Scientist: The target is the putative Se/S carrier protein-like domain-containing protein from Eubacteriales: MEYYYAGVEIRSHAFILERRLKDEGIKCEITYMPRELMTDLCNLGVRFQHENLRKAIDIIRHLGLPGCKLYKEVVTPDRLYYYDIHV

The starting antibody Fv, numbered sequentially along each chain, is: VH: QVQLVQSGAEVKKPGSSVKVSCKASGGYISYSIISWVRQAPGQGLEWMGWIMPARGTTNYAQKFQGRVIITADESSNTAYMELNSLKSEDTAVYYCAKNIPVRTNSVIITDFSILQIWGQGTMVTVSS VL: DIVLTQTPLSLPVSLGDQASISCRSSQSLLDSDGNINLHWYLQKPGQSPKLLIYKASNRESGVPDRFSGSGSGTDFTLKISRVEAEDLGVYFCSQYSDDERYTFGAGTKLELK

Modelled complex:
């Protein structure tokens, strides 16, 4: 199961992003971001599993939230990866 | 700068249980592996299991399956190991250990195989 | 389970000696991603283990360059070019691979003659 994490610089922007994704039919939730992921980000972000990644990227780009970063989580038996998704 | 601080030494009777805590500071437990490793006096290291707190998944060594319960509380940044039905051969120092994620330009990698930070150890003595 | 066999179990040395510790695995430690999941730890008397070498040959931050690791497949070696007093203790190799289980070697005690 693949998850995506969208991080923001400002706490209230996480709630704006979550609402907009839900309005477009993308199931998501507010989550705490780990410190290792959020050196430049607020400790809140949005987690979602994706059936339509392209649509989610378009929403994030349209919103233009300052410093918003998207990560793809990949889990293997011995490693956990977070890949930057260019937005 | 990441530290793991464990609860203090315990003396237990056979048949009882022990629960050891492991609190992290300077780093978070949420997106890492917390492993528990024990060392009987004069003996080598024995892995007991790990937890990935963010996913709520655990992996126990077969020897301890059914006797060990590893949990985590992300809000207090603390992991716990409970060992039940204690026997005299469970007398050991119990360590928690975690990895540290590595950031590259475009990827953050958490390698489960590398135990970079260890707690100070908790002596558990089981005697009648 | 993967078994790690360390030799020797005890290694008496004089300060300034070269030391060599072997770790042999019951099966290859090269995982499906091409990583070698063999690591070395030093446990000094009264202390927790400390990571020295990860993935067979990479020194952890702060580890002196007199420590070196080598090997591949099933045979691995930790070398100390000139033993110092702070190097004394028990050395453990470890593995964690596609089997999702940590195993440790029995340890090699580096001690003064």

Colleague: All structures and binding changes here are computed predictions, not observations.

Scientist: Does LC Y96K, in CDR-L3, tend to improve or spoil binding?

Colleague: It is predicted to improve it greatly, and this design becomes the parent. LC Tyr96 lies against target Asp78 and hydrogen-bonds to the Pro77 backbone. Lysine keeps that bond and adds a salt bridge to Asp78, plausibly easing the crowding of acidic LC residues there. LC Asp31 and Asp33 also pair with target Arg79.

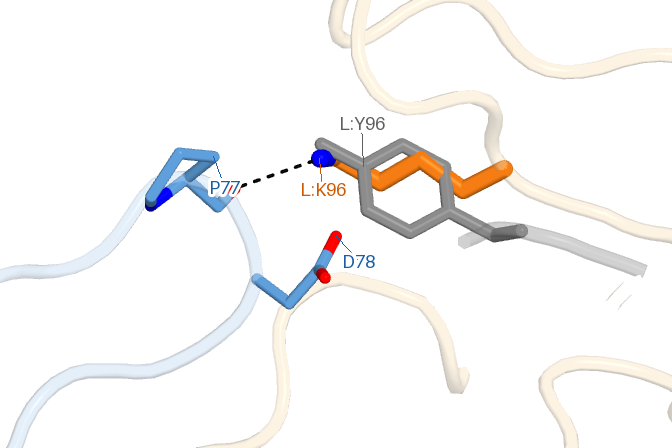
LC Y96K beside target Pro77 and Asp78, with the old side chain gray, the new one orange and target residues blue. Dashes in these pictures mark polar contacts in a single prediction; only those that persist from model to model count as bonds in the text.

Scientist: Does a design with HC I33R, I108L and T110I plus LC N35D bind better or worse than the parent?

Colleague: Better, by prediction, so all four carry forward. In CDR-H3, positions 108 and 110 keep their backbone hydrogen bonds to target Tyr82 and Leu80. Leu108 trades Met38 for Pro34, Glu36 and Tyr82, while Ile110 adds nonpolar contact with Leu80 and Tyr82. LC Asp35 turns simple contact with target Arg79 into a salt bridge, and HC Arg33 just grazes Pro77. No single edit can take the credit.

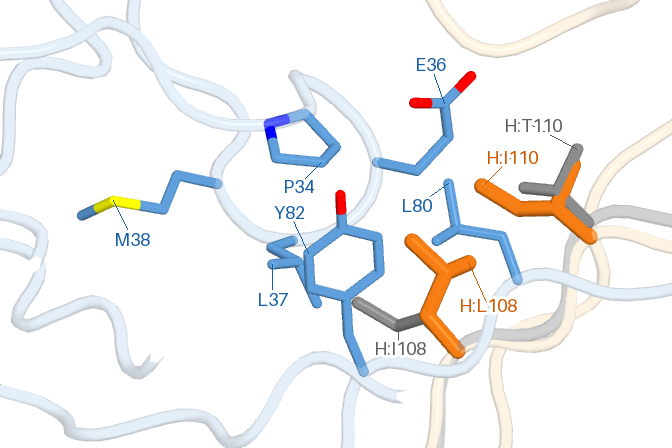
HC I108L and T110I among target Pro34, Glu36, Leu37, Met38, Leu80 and Tyr82.

Scientist: Do HC Y31R and F112W reduce affinity?

Colleague: No, predicted affinity increases, making this the parent. In CDR-H1, Tyr31 rests on target Met33 and Pro34. Arg31 spans Pro34, Glu36, Leu80 and Tyr82, with a salt bridge to Glu36 and hydrogen bonds to Glu36 and Tyr82. In CDR-H3, Trp112 keeps phenylalanine's contacts from target Asp78 to Leu80, and its larger ring reaches Val75. Either edit could contribute.

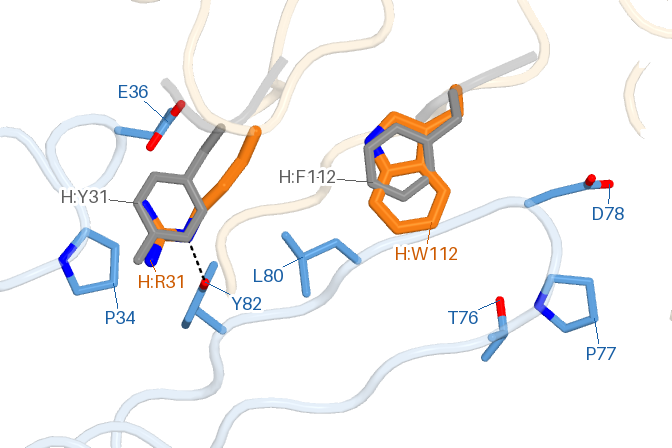
HC Y31R and F112W near target Pro34, Glu36, Asp78, Leu80 and Tyr82.

Scientist: How does HC Y28K, R31Y, R103D and W112Y stack up against the parent?

Colleague: Far behind in the prediction, with no reliable placement on the target. In the parent, HC Tyr28 covers target Arg35, Glu36 and Met38, and HC Arg103 pairs with Asp84. The edits could put like charges together at both sites while disturbing the Arg31 and Trp112 contacts, but that is only inference.

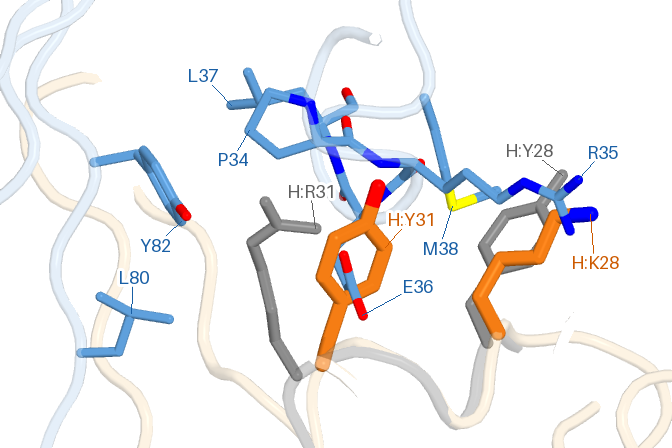
HC R31Y and Y28K overlaid on the parent's pose, near target Pro34 to Met38, Leu80 and Tyr82.

Scientist: Could HC R31K alone weaken the interaction?

Colleague: Yes, it is predicted to weaken it. Lysine still touches target Glu36 and Leu80 and keeps the backbone's bond to Glu36, but loses the salt bridge and the hold on Pro34 and Tyr82. Positive charge alone seems insufficient; arginine's broad, flat guanidinium probably engages more of this patch.

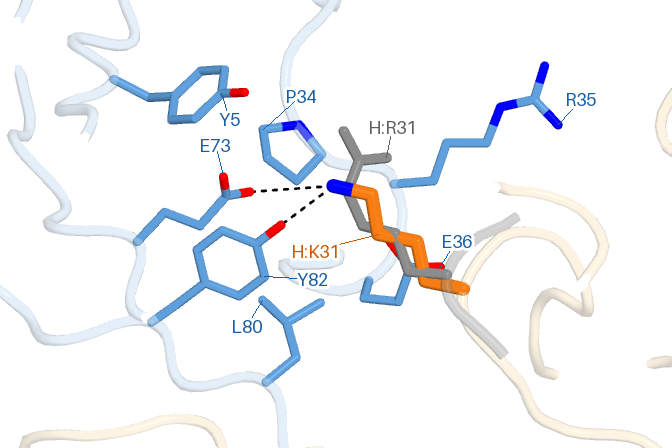
HC R31K near target Pro34, Glu36, Leu80 and Tyr82.

Scientist: Do HC Y28W, R103V, V107Y and S113D improve or spoil binding?

Colleague: They spoil predicted binding badly, leaving no dependable pose. Valine cannot replace HC Arg103's salt bridge to target Asp84, and HC Asp113 could face the like-charged Asp78. Larger rings may also crowd the sites where HC Tyr28 meets Arg35 and HC Val107 meets Tyr81 and Tyr83. The causes can't be separated.

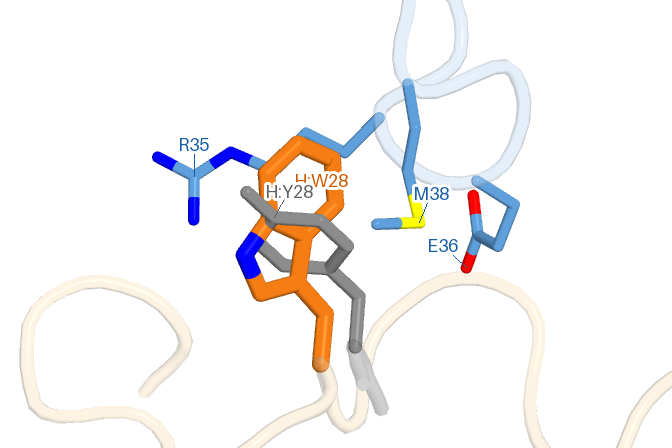
HC Y28W overlaid on the parent's pose, beside target Arg35, Glu36 and Met38.

Scientist: Would HC L108W with D111S bind better or worse?

Colleague: Much worse, the prediction says. Trp108 keeps contact with target Leu37 and Tyr82 and gains a bond to Leu37's backbone, but leaves Glu36. Ser111 gives up aspartate's salt bridge to target Arg79. HC Arg31 also shifts away from Glu36, so both bulk and lost charge pairing may matter.

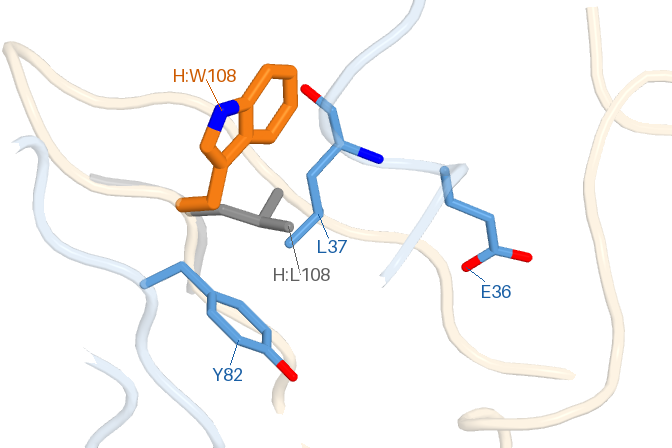
HC L108W beside target Glu36, Leu37 and Tyr82.

Scientist: Does HC V107A reduce affinity?

Colleague: No, computed affinity seems steady, and the parent stays. Valine touches target Tyr81 and Tyr83, alanine only Tyr83. HC Arg31 also loses its salt bridge to Glu36, so neither that bridge nor valine's extra reach looks essential.

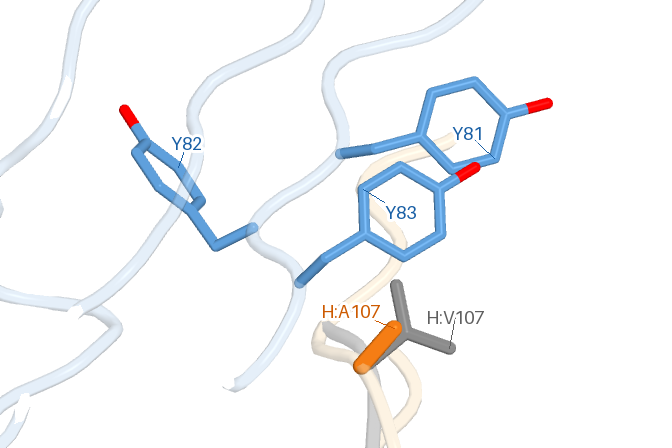
HC V107A beside target Tyr81, Tyr82 and Tyr83.

Scientist: How does HC I110F with LC D31G, N37H and E100A compare?

Colleague: Roughly level in the prediction, so they aren't kept. HC Phe110 retains isoleucine's contacts with target Glu36 and Leu80 and adds Tyr82. The LC edits remove negative charges near target Asp78, which His37, like asparagine, only brushes. HC Arg33 now pairs with Asp78, but HC Arg31 loses Glu36, so gains and losses may cancel.

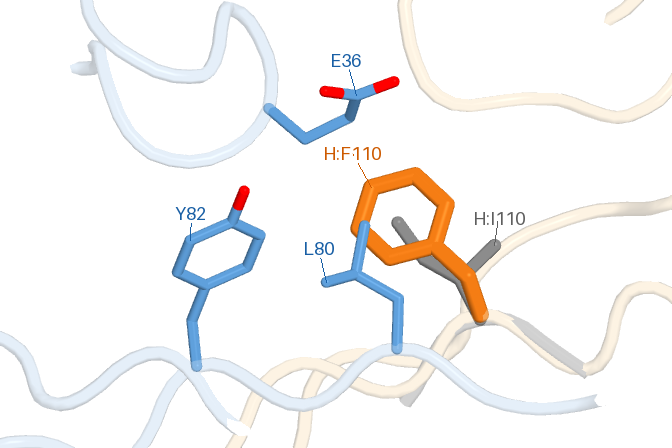
HC I110F beside target Glu36, Leu80 and Tyr82.

Scientist: Could HC L108I and S113N weaken the interaction?

Colleague: Yes, they are predicted to weaken it sharply. Ile108 keeps the backbone bond to target Tyr82 but loses leucine's side-chain contacts with Glu36, Leu37 and Tyr82. Asn113 gains a hydrogen bond to Asp78, which serine scarcely reaches, while HC Arg31 swings toward Glu73. Isoleucine branches closer to the backbone and may fit less well, though the edits aren't separated.

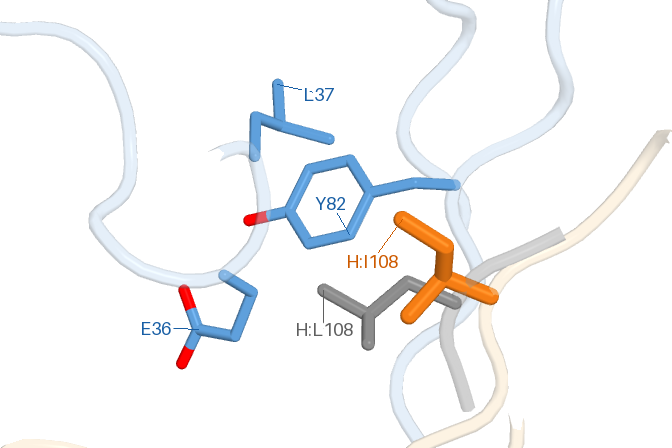
HC L108I beside target Glu36, Leu37 and Tyr82.

Scientist: Does HC R31Y with LC D33Y improve or spoil binding?

Colleague: It spoils modelled binding severely. HC Tyr31 keeps only target Pro34, giving up Glu36, Leu80 and Tyr82. LC Tyr33 removes a negative charge near Asp78 and settles against Thr76 and Pro77. Given the lysine result, losing HC Arg31 is the likelier cause.

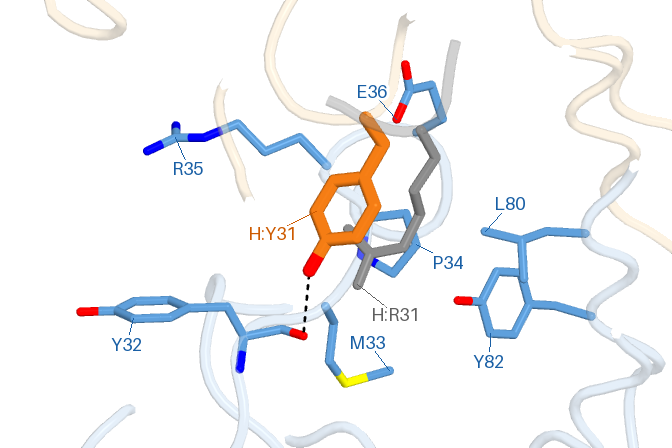
HC R31Y near target Pro34, Glu36, Leu80 and Tyr82.

Scientist: Is HC S30G, in CDR-H1, better or worse than the parent?

Colleague: Neither; predicted binding is about the same, so it isn't adopted. Serine hardly meets target Glu36, whereas glycine's backbone hydrogen-bonds to it. Neighbouring HC Arg31 loses its salt bridge and some contact with Tyr82, perhaps offsetting that gain.

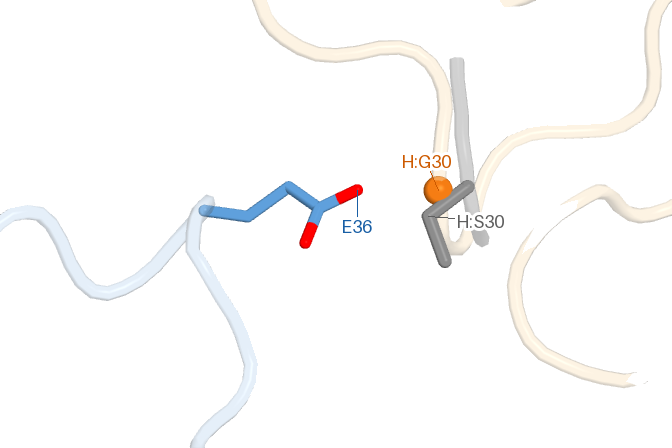
HC S30G beside target Glu36.

Scientist: Does HC I110A reduce affinity?

Colleague: Yes, predicted affinity falls steeply, and no trustworthy pose emerges. Ile110 lies against target Glu36 and Leu80 while its backbone bonds to Leu80. Alanine's methyl probably leaves that space unfilled. Since phenylalanine is tolerated in an earlier combination, nonpolar bulk seems to matter more here than exact shape.

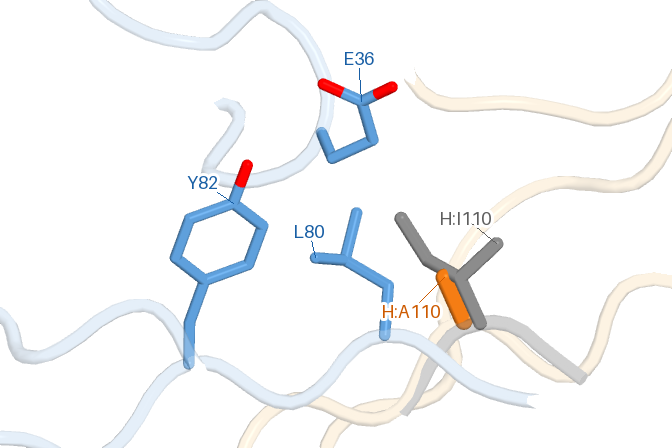
HC I110A beside target Glu36, Leu80 and Tyr82.

Scientist: How does HC S106G and L115F with LC D31G and K96F stack up?

Colleague: About level by prediction, leaving the parent in place. HC Gly106 preserves serine's backbone bond to target Asp84, and position 115 stays off the target. LC Phe96 swaps lysine's salt bridge for ring contact with Pro77 and Asp78. Removing the acidic LC Asp31 near Asp78 may make that positive charge less necessary.

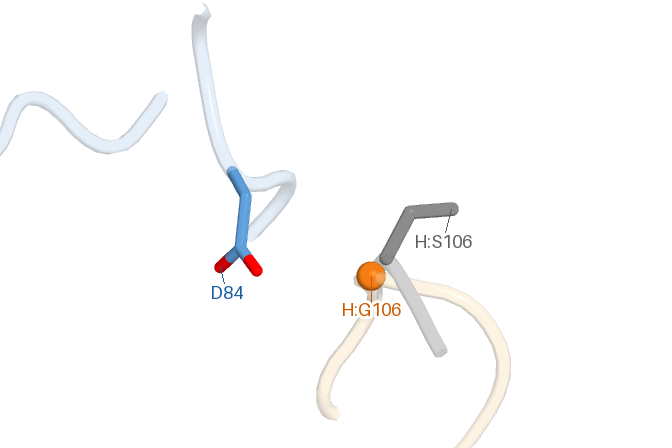
HC S106G beside target Asp84.

Scientist: Could HC R103T and S106W with LC D35G and E100Q weaken the interaction?

Colleague: Yes, weaker binding is expected. HC Thr103 loses the salt bridge to target Asp84, although Trp106 keeps its backbone bond there and leans on Asp84 and His86. LC Gly35 drops a slight contact with Arg79, and Gln100 removes a charge near Asp78. Losing Arg103 is plausibly costly, but that edit isn't isolated.

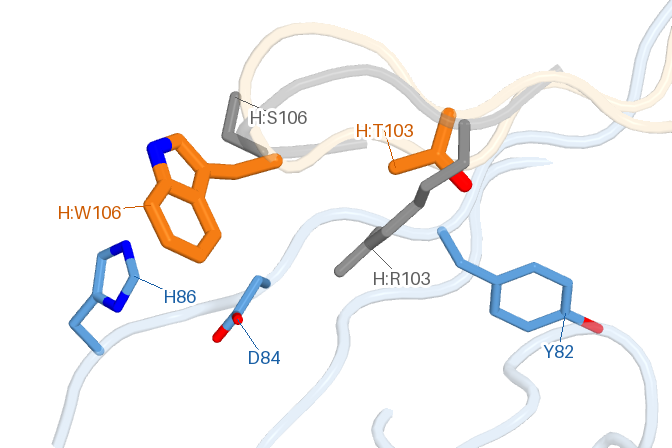
HC S106W and R103T near target Tyr82, Asp84 and His86.

Scientist: Do HC R33V, R103Y and S113F with LC N37K improve or spoil binding?

Colleague: They are predicted to spoil it heavily. HC Tyr103 offers target Asp84 a hydrogen bond instead of a salt bridge, and HC Val33 loses a faint contact with Pro77. HC Phe113 presses against Asp78, which LC Lys37 only skims. HC Arg31 also loses its bonds to Glu36, so the blame may be shared.

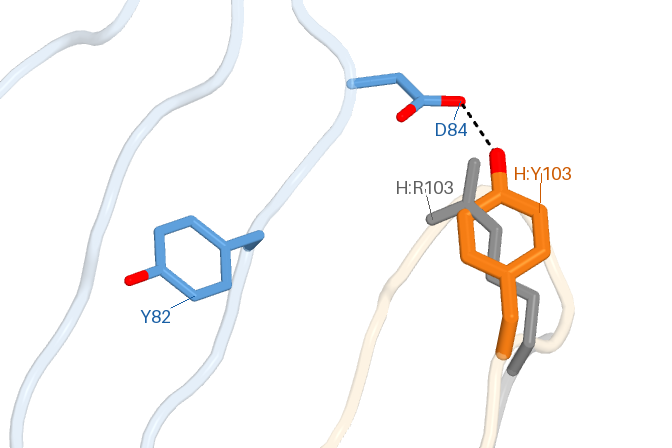
HC R103Y near target Tyr82 and Asp84.

Scientist: Which design comes out best, and what does this target want?

Colleague: The best carries LC Y96K and N35D with HC Y31R, I33R, I108L, T110I and F112W. It is predicted to bind far better than the start, with a confidently modelled interface: VH: QVQLVQSGAEVKKPGSSVKVSCKASGGYISRSRISWVRQAPGQGLEWMGWIMPARGTTNYAQKFQGRVIITADESSNTAYMELNSLKSEDTAVYYCAKNIPVRTNSVLIIDWSILQIWGQGTMVTVSS VL: DIVLTQTPLSLPVSLGDQASISCRSSQSLLDSDGDINLHWYLQKPGQSPKLLIYKASNRESGVPDRFSGSGSGTDFTLKISRVEAEDLGVYFCSQKSDDERYTFGAGTKLELK

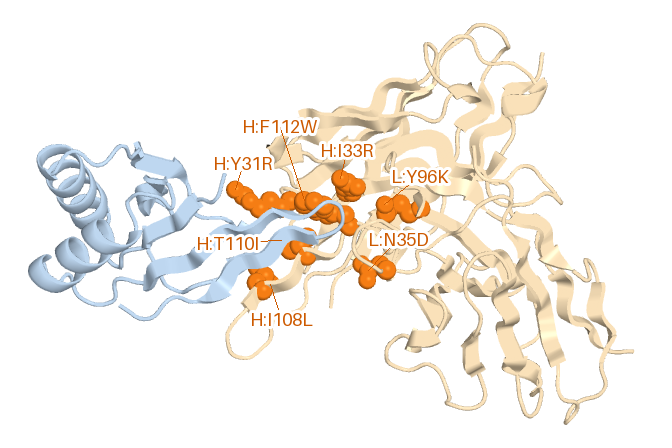
The final complex, with the target pale blue, the binder pale orange and side chains that differ from the start as orange spheres.

Colleague: The predictions favor a CDR-H3 that runs along the target's strand, with backbone bonds from HC 106, 108, 110 and 112 to Asp84, Tyr82, Leu80 and Asp78. The best design dresses that pairing with leucine at HC 108, a bulky nonpolar residue at 110 and tryptophan at 112. They also favor arginine at HC 31, spanning target Pro34, Glu36, Leu80 and Tyr82.

Complementary charges flank this core: LC Lys96 with target Asp78, HC Asp111 with Arg79, and HC Arg103 with Asp84. The last two are only changed alongside other edits, and Lys96 can give way to phenylalanine in one combination. HC 30, 106 and 107 tolerate smaller residues.

The clearest things to avoid are alanine at HC 110 and lysine at HC 31. On the evidence of combined edits, the predictions also disfavor tyrosine at HC 31 and replacing HC Leu108, Arg103 or Asp111.